User: The target is a nucleotidyltransferase domain-containing protein from Brevibacillus.

Target sequence: MHRQSIMNRIEQDLLKDSNILSVFYGGSIGNQNTDLHSDIDLRIVVKDEFYEEYLALKKQRAKNWGNVLFYEDDPLANYSVAHFSSFIKVDSFYYRAEDMQPSMVTS

Starting antibody Fv, numbered sequentially along each chain (H: heavy, L: light, target unprefixed): VH: EVKLEESGGGLVQPGGSMKLSCVASGFTFSDYVMNWVRQSPEKGLEWVAEIYNPRLKTGTHYAESVKGRFTISRDDSKSSVYLQMNNLRPEDTGIYYCTRENGLLMDYWGQGTLVTVSA VL: DIVLTQSPASLAVSLGQRATISCRASESDDDEEPGPVNWFQQKPGQPPKLLIYSTSTLKSGVPARFSGSGSGTDFSLNIHPMEEDDIAMYFCQQGDLNSTTFGGGTKLEIK

In silico complex, binder last:
């Protein structure tokens, strides 16, 4: 219920963003596998010219999806880990289009 | 520079029909979700309808107050979004804004076009 | 459907003082995640302009005297110090699945 509510907001937010080329779920959700340590593993492919801007605002972006209690964050990393008041954890990974070359992407 | 310019408003009698247009420039129109939002002294700002960009394939959504009477459409070759309004009621009176949506944000608004539904 | 209740409907504040505008969302189901609130400024004869998004993030070009806060169902917009350029209507906004809702608006004036 909370997980689905967050996923619905993620989809409404990211699929409507013109600078985002692709959104997909990785890990257990993307492969229909559930692991004990991840609730939502989110992969976001951004237009090359907007990548640095989106990465700089990765924490702010997660606030669109619900009430964030705290982040596990590394300012230099290409990801953000947001913990929501519902105890759902969302891992968000950001990629440039050039990062999605055939040797790095299965789809 | 992003610009949105609405047109087609005017005076119409209850039960009548009217079609609003919004022409966009300064951005790749086909990449964006578009909305209509109206404003009246009695109800303030009221979202009316949204239409998804072609990449999402489908998606029109309507406020309950206009469902079945209003139809949002778009023509990406003309960078335009439209609102067909049928069976108009006095409570539909207001300024109608065209808005661009990016994510969950209505980041650009047009100047609006006035629709008056009065006998 | 979410209902956003803004208070006060009208507010007069002296130059240099703090203006505080409240927005209360109707309670969501306890099984649903709380959503963020956006704030819009509308000056006379102009369309609304996005001021704050994601509850507390200022849009580019918005002066630092504006701030937003809140969580759950209770949100606020603060303006400090109040300036003449801030005379406007202010609206809160929250999206729901396949819809969006605006607050009733707050008229901000100089006292």
């Amino acid at each position: 219920m909370h997980r689905q509510s967050i996923m619905n907001r993620i989809e409404q937010d990211l699929l409507k963003d013109s600078n985002i080329l692709s959104v997909f779920y990785g890990g257990s959700i993307g492969n229909q596998n559930t692991d004990l340590h991840s609730d939502i593993d989110l992969r976001i492919v951004v237009k090359d010219e907007f990548y640095e801007e989106y990465l700089a605002l990765k924490k702010q972006r997660a606030k669109n999806w619900g009430n964030v209690l705290f982040y596990e964050d590394d300012p230099l990393a290409n990801y953000s880990v947001a913990h929501f008041s519902s105890f759902i954890k969302v891992d968000s990974f950001y990629y440039r289009a050039e990062d999605m070359q055939p040797s790095m992407v299965t789809s | 520079e992003v610009k949105l310019e609405e047109s087609g408003g005017g005076l119409v009698q209850p039960g009548g029909s009217m079609k609003l247009s919004c022409v966009a420039s300064g951005f790749t129109f086909s990449d964006y979700v578009m909305n209509w939002v109206r404003q009246s002294p009695e109800k303030g700002l009221e979202w009316v309808a949204e239409i998804y960009n072609p990449r999402l394939k489908t998606g029109t959504h309507y406020a309950e107050s206009v469902k079945g009477r209003f139809t949002i459409s778009r023509d990406d070759s003309k960078s335009s979004v439209y609102l067909q309004m049928n069976n108009l009621r006095p409570e539909d009176t207001g300024i109608y804004y065209c808005t661009r949506e990016n994510g969950l944000l209505m980041d650009y608004w047009g100047q609006g076009t006035l629709v008056t539904v009065s006998a | 459907d979410i209902v956003l209740t803004q208070s006060p409907a009208s507010l007069a504040v002296s130059l240099g003082q703090r203006a505080t505008i409240s927005c209360r969302a109707s309670e969501s189901d306890d099984d649903e995640e709380p959503g963020p609130v956006n704030w819009f400024q509308q000056k006379p004869g102009q369309p609304p302009k996005l001021l704050i998004y994601s509850t507390s993030t200022l849009k580019s070009g918005v002066p630092a005297r504006f701030s937003g806060s809140g969580s759950g169902t209770d949100f606020s917009l603060n303006i400090h110090p109040m300036e003449e350029d801030d005379i406007a209507m202010y609206f809160c906004q929250q999206g729901d699945l396949n819809s969006t809702t605006f607050g009733g608006g707050t008229k901000l004036e100089i006292k």

Expert: All structures and binding effects here are computed estimates, untested by experiment.

User: Would you expect H:Y52N to loosen this binder's hold on the target?

Expert: Yes, the predicted hold loosens. In CDR-H2, H:Tyr52 hydrogen-bonds to target Gln12 and rests against Lys16. The variant has no reliable pose, but asparagine is probably too small to replace the ring.

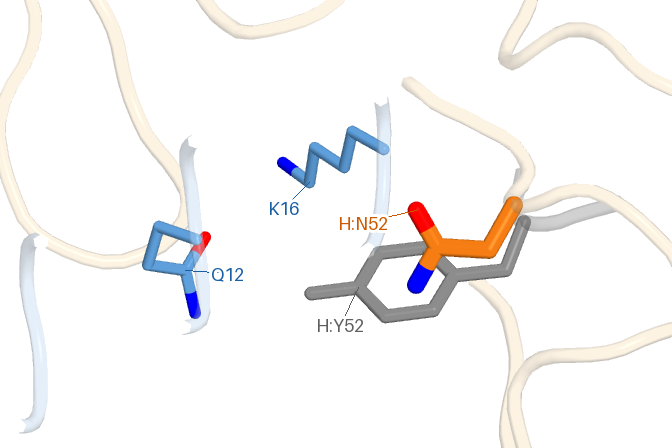
H:Y52N near Gln12 and Lys16, with the old side chain gray, the new one orange and target residues blue. Only one of the repeated predictions is pictured each time, with dashes for its possible hydrogen bonds; the description keeps to bonds found in a majority of the models.

User: Does H:Y52H with L:G35P make this a weaker binder?

Expert: Yes, it is predicted to be weaker. Histidine replaces the tyrosine that meets Gln12 and Lys16, and proline replaces a CDR-L1 glycine that grazes Arg9. The pose is uncertain, and this pairing cannot separate their effects.

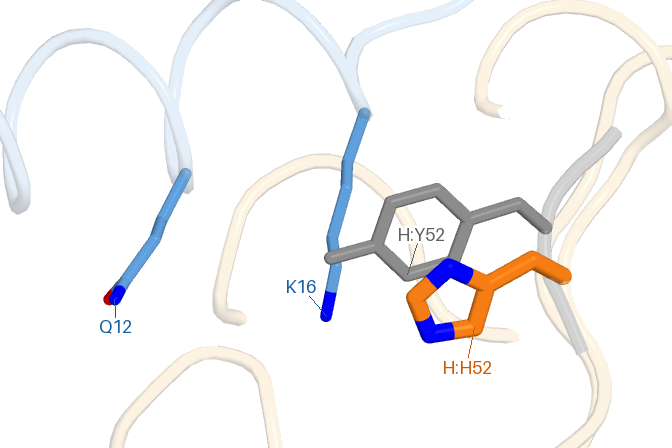
H:Y52H with target Gln12 and Lys16.

User: Tell me whether the H:E50R, L:Y53A variant gains or loses affinity.

Expert: It loses predicted affinity. H:Glu50 in CDR-H2 forms a salt bridge with Lys16, while framework L:Tyr53 only brushes target Leu57. Placing a positive charge beside the lysine is a plausible cause, but it is not isolated and no dependable pose emerges.

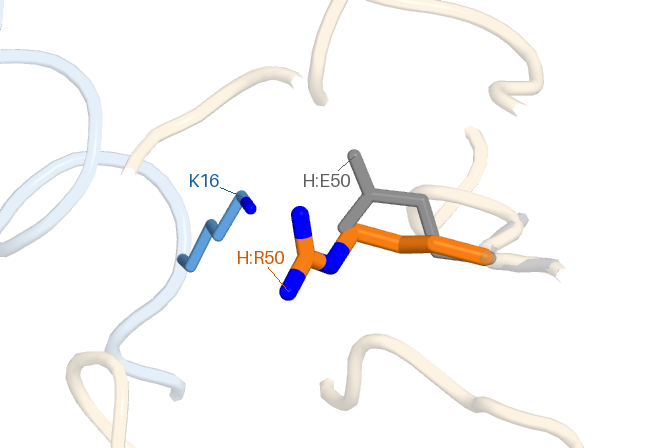
H:E50R laid onto the earlier pose, with target Lys16.

User: Is the L:D31G variant predicted to bind more strongly?

Expert: No, it is predicted to bind more weakly. L:Asp31 lies against Met1. Glycine removes that side chain and may make CDR-L1 floppier, though the variant cannot be placed with confidence.

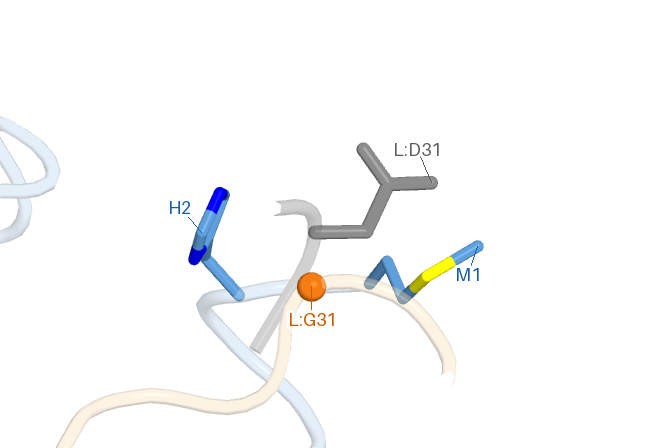
L:D31G with target Met1 and His2.

User: What happens to affinity when L:L97N is introduced?

Expert: Predicted affinity holds about steady, so the starting design remains the incumbent. L:Leu97 in CDR-L3 contacts Asn8 and Gln12, whereas asparagine just skims Asn8. New contacts may compensate: H:Arg55 bonds to the Ile20 backbone, and L:Thr57 meets Gln60.

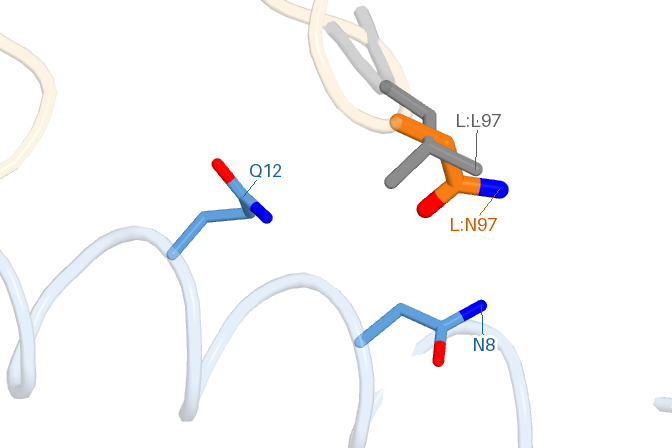
L:L97N with target Asn8 and Gln12.

User: Would you expect H:N102Q to loosen the hold?

Expert: No, the modelled hold tightens, and this variant becomes the incumbent. H:Asn102 in CDR-H3 sits against Asp17 and hydrogen-bonds to the Ser18 backbone. Glutamine keeps both contacts and adds hydrogen bonds to the Asp17 and Ser18 side chains, probably because its extra methylene brings the amide within reach.

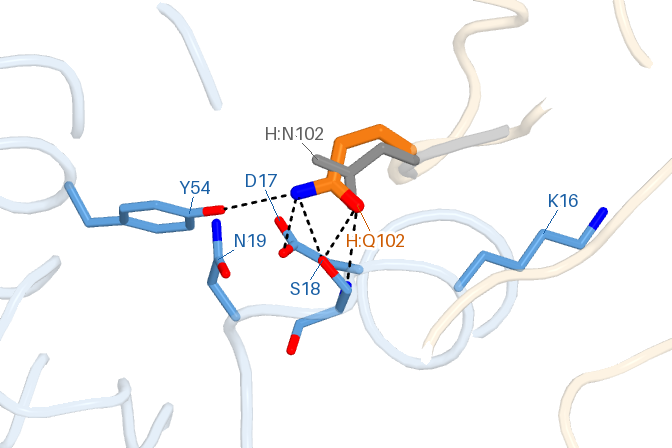
H:N102Q with target Lys16, Asp17 and Ser18.

User: Does L:G35P alone make the incumbent a weaker binder?

Expert: No, predicted binding is essentially unchanged, and the mutation is not kept. Proline, like glycine, hardly reaches Arg9. This points to H:Y52H as the liability in the earlier pair, although the background now differs.

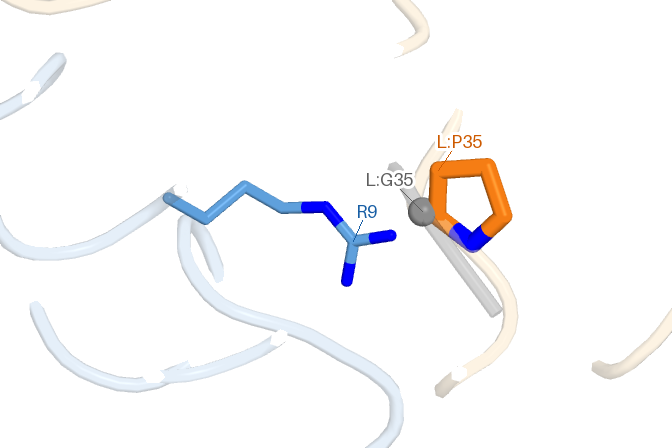
L:G35P with target Arg9.

User: Tell me whether the H:G103D variant gains or loses affinity.

Expert: It loses a great deal of predicted affinity. H:Gly103 in CDR-H3 makes a backbone-to-backbone hydrogen bond with Lys16. Such a close approach may leave little room for a side chain, and Asp13 and Asp17 could repel a carboxylate. No trustworthy pose is available to confirm this.

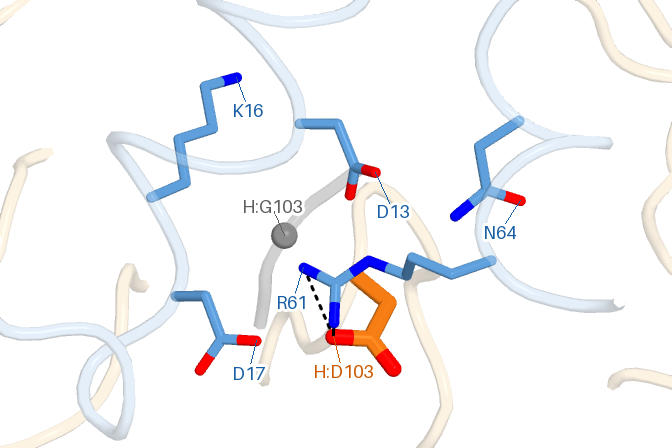
H:G103D with target Asp13, Lys16 and Asp17.

User: Is the variant with H:L56M, H:G103S and L:G35R predicted to bind more strongly?

Expert: No, it is expected to bind more weakly. These mutations alter the CDR-H2 leucine that meets Leu15 in the starting design, the glycine bonded to Lys16 and the glycine near Arg9. Crowding at H:103 would fit again, but the pose is unresolved and any of the three could contribute.

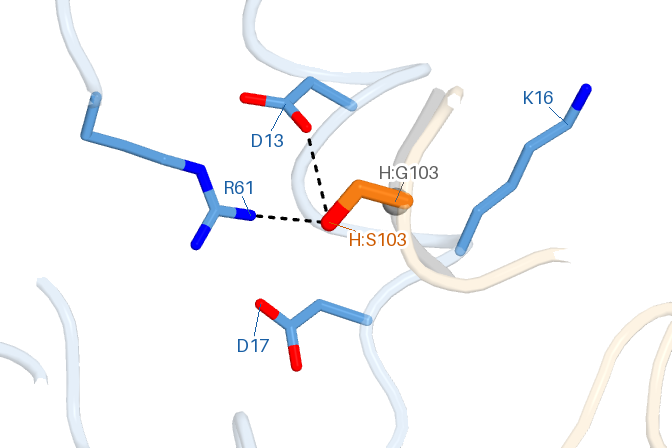
H:G103S with target Asp13, Lys16, Asp17 and Arg61.

User: What happens to affinity when H:N53F is introduced?

Expert: Computed affinity rises, giving a new incumbent. H:Asn53 in CDR-H2 scarcely contacts Leu15, whereas phenylalanine lies across Lys16, Asp17 and Ser18. The broad ring probably covers surface that asparagine leaves open. Nearby, H:Tyr32 lets go of Ser18, while H:Arg55 and the H:Asp31 backbone gain hydrogen bonds to that residue.

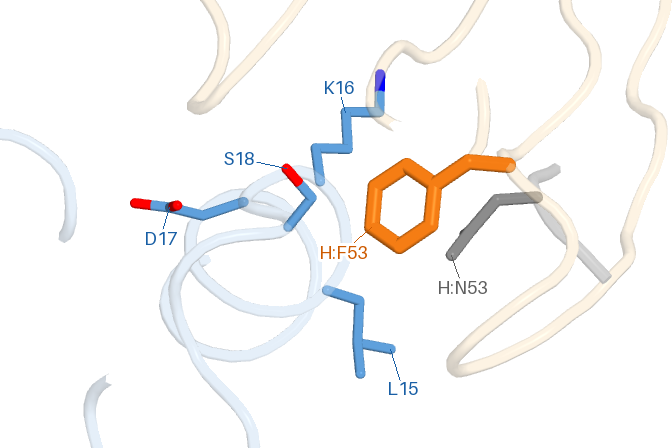
H:N53F with target Leu15 through Ser18.

User: Would you expect H:D31V, H:Q102H and H:L104T together to loosen the hold?

Expert: Yes, it loosens in the prediction. H:Val31 preserves the Ser18 contacts. H:His102 still meets Asp17 but loses the hydrogen bond to Ser18, and the smaller H:Thr104 keeps Gln12 and Asp13 but loses Lys16. Either CDR-H3 loss could matter.

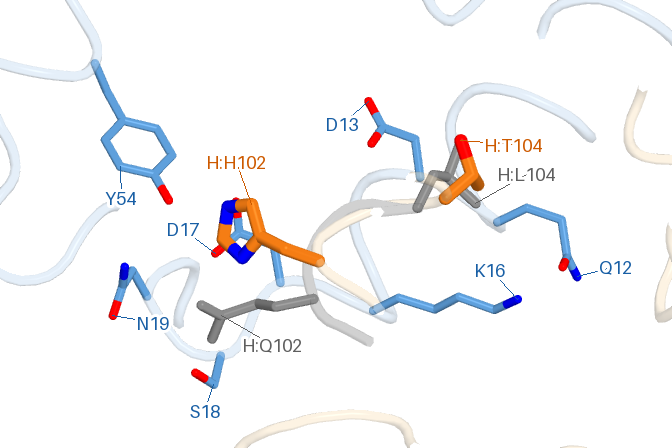
H:Q102H and H:L104T with target Gln12, Asp13 and Lys16 through Ser18.

User: Does H:F53L with L:T57S make this a weaker binder?

Expert: Yes, predicted binding is much weaker. Leucine lacks the flat ring that spans Lys16 to Ser18. In CDR-L2, L:Thr57 hydrogen-bonds to Gln60, and serine retains a hydroxyl. That makes the ring the likelier loss, but the mutations come together and yield no credible pose.

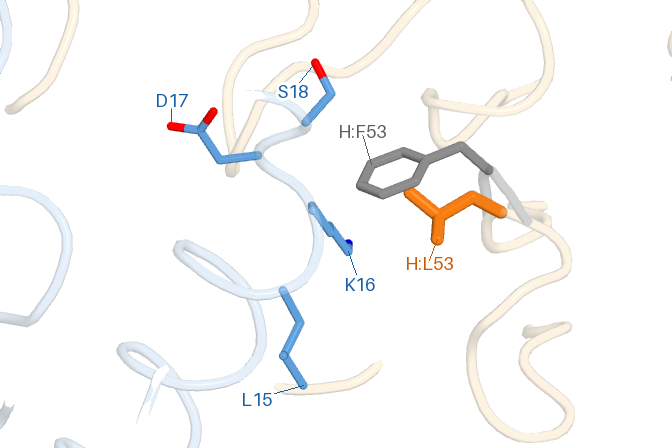
H:F53L with target Leu15 through Ser18.

User: Tell me whether the L:S54K variant gains or loses affinity.

Expert: Its predicted affinity drops sharply. L:Ser54 in CDR-L2 hydrogen-bonds to Asn64. A long, positive lysine may crowd this spot or be repelled by Arg61, though its placement is uncertain.

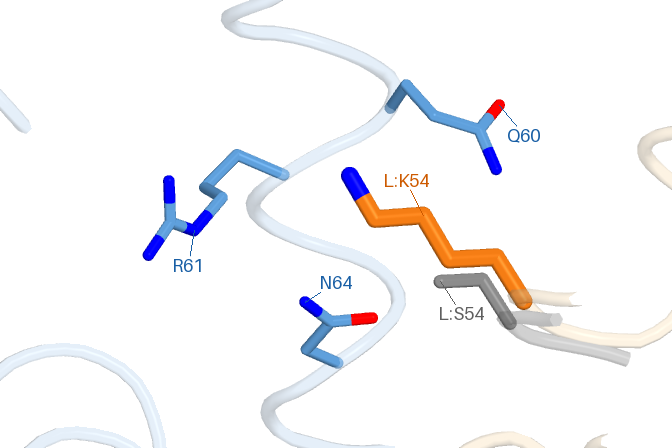
L:S54K laid onto the earlier pose, with target Gln60, Arg61 and Asn64.

User: Is the variant with H:D31E, H:E101Q and L:D96E predicted to bind more strongly?

Expert: Yes, modelled binding is stronger, and all three are carried forward. In CDR-H1, the longer H:Glu31 keeps the Ser18 contacts and reaches Lys47 for a salt bridge. H:Gln101 gives up a salt bridge with Lys16, and L:Glu96 loses a backbone hydrogen bond to Gln12. The Lys47 bridge may outweigh these losses, but no mutation can be credited alone.

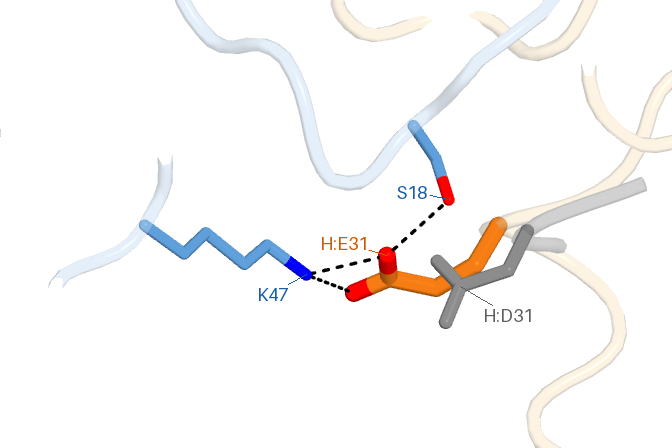
H:D31E with target Ser18 and Lys47.

User: What happens to affinity when H:K57S and L:S56D are introduced?

Expert: Predicted affinity rises, and this becomes the incumbent. Neither position, in CDR-H2 and CDR-L2 respectively, touches the target consistently before or after. Elsewhere, H:Tyr32 takes over Ser18 from H:Glu31, but the contacts do not clearly explain the gain.

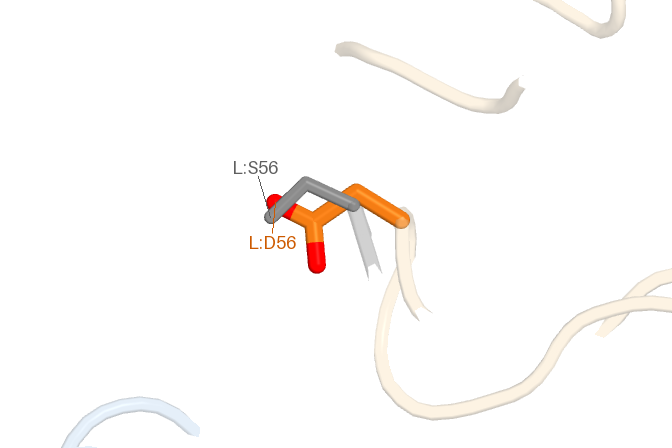
L:S56D, with no target residue close enough to draw.

User: Would you expect H:Y52N to loosen this incumbent's hold?

Expert: Yes, the computed hold loosens, so tyrosine stays. Its ring presses against Leu15 and Lys16, whereas asparagine only grazes Lys16. Lost packing would also fit the earlier results with smaller residues here.

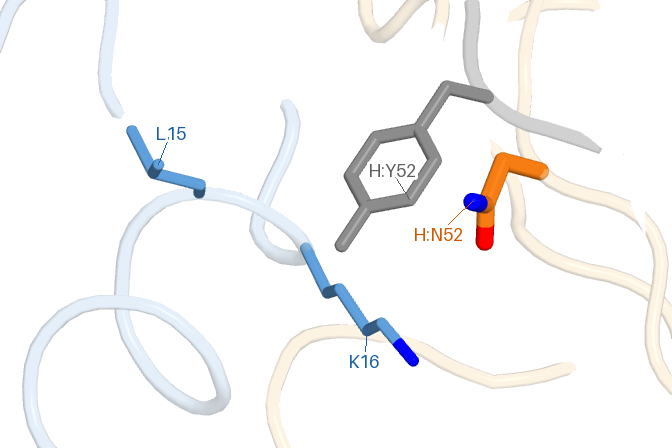
H:Y52N with target Leu15 and Lys16.

User: Which design comes out best, and what does this target want from a binder?

Expert: The best design carries H:D31E, H:N53F, H:K57S, H:E101Q, H:N102Q, L:S56D and L:D96E. It is predicted to bind far better than the start, with a confidently modelled interface.

Final sequence: VH: EVKLEESGGGLVQPGGSMKLSCVASGFTFSEYVMNWVRQSPEKGLEWVAEIYFPRLSTGTHYAESVKGRFTISRDDSKSSVYLQMNNLRPEDTGIYYCTRQQGLLMDYWGQGTLVTVSA VL: DIVLTQSPASLAVSLGQRATISCRASESDDDEEPGPVNWFQQKPGQPPKLLIYSTDTLKSGVPARFSGSGSGTDFSLNIHPMEEDDIAMYFCQQGELNSTTFGGGTKLEIK

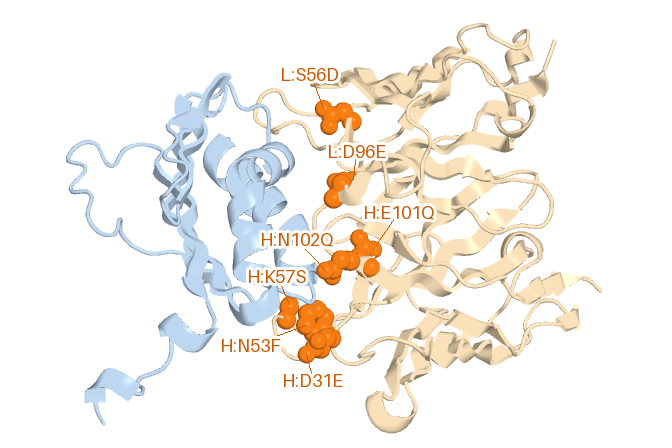
The final complex, with the target pale blue, the binder pale orange and mutated side chains as orange spheres.

The predictions favor a heavy chain fitted closely around target Leu15 to Ser18: large aromatic rings at H:52 and H:53, glutamine at H:102 for hydrogen bonding, and glycine at H:103 where the backbones meet. Glutamates at H:50 and H:31 pair with Lys16 and Lys47, while the charge at H:101 appears dispensable in the combination tried. Leucines at H:56 and H:104 supply packing on either side.

On the light chain, they favor a small polar L:Ser54 facing Asn64 and L:Asp31 beside Met1. L:Glu33 also contacts the target extensively, though no variant tests it, while L:35 tolerates proline and L:97 asparagine.

The predictions argue against shrinking H:Tyr52, stripping L:Asp31 to glycine, or placing aspartate at H:103 or lysine at L:54. Reversing the charge at H:50 and removing the H:53 ring also look unfavorable, though that evidence comes partly or wholly from combined mutations.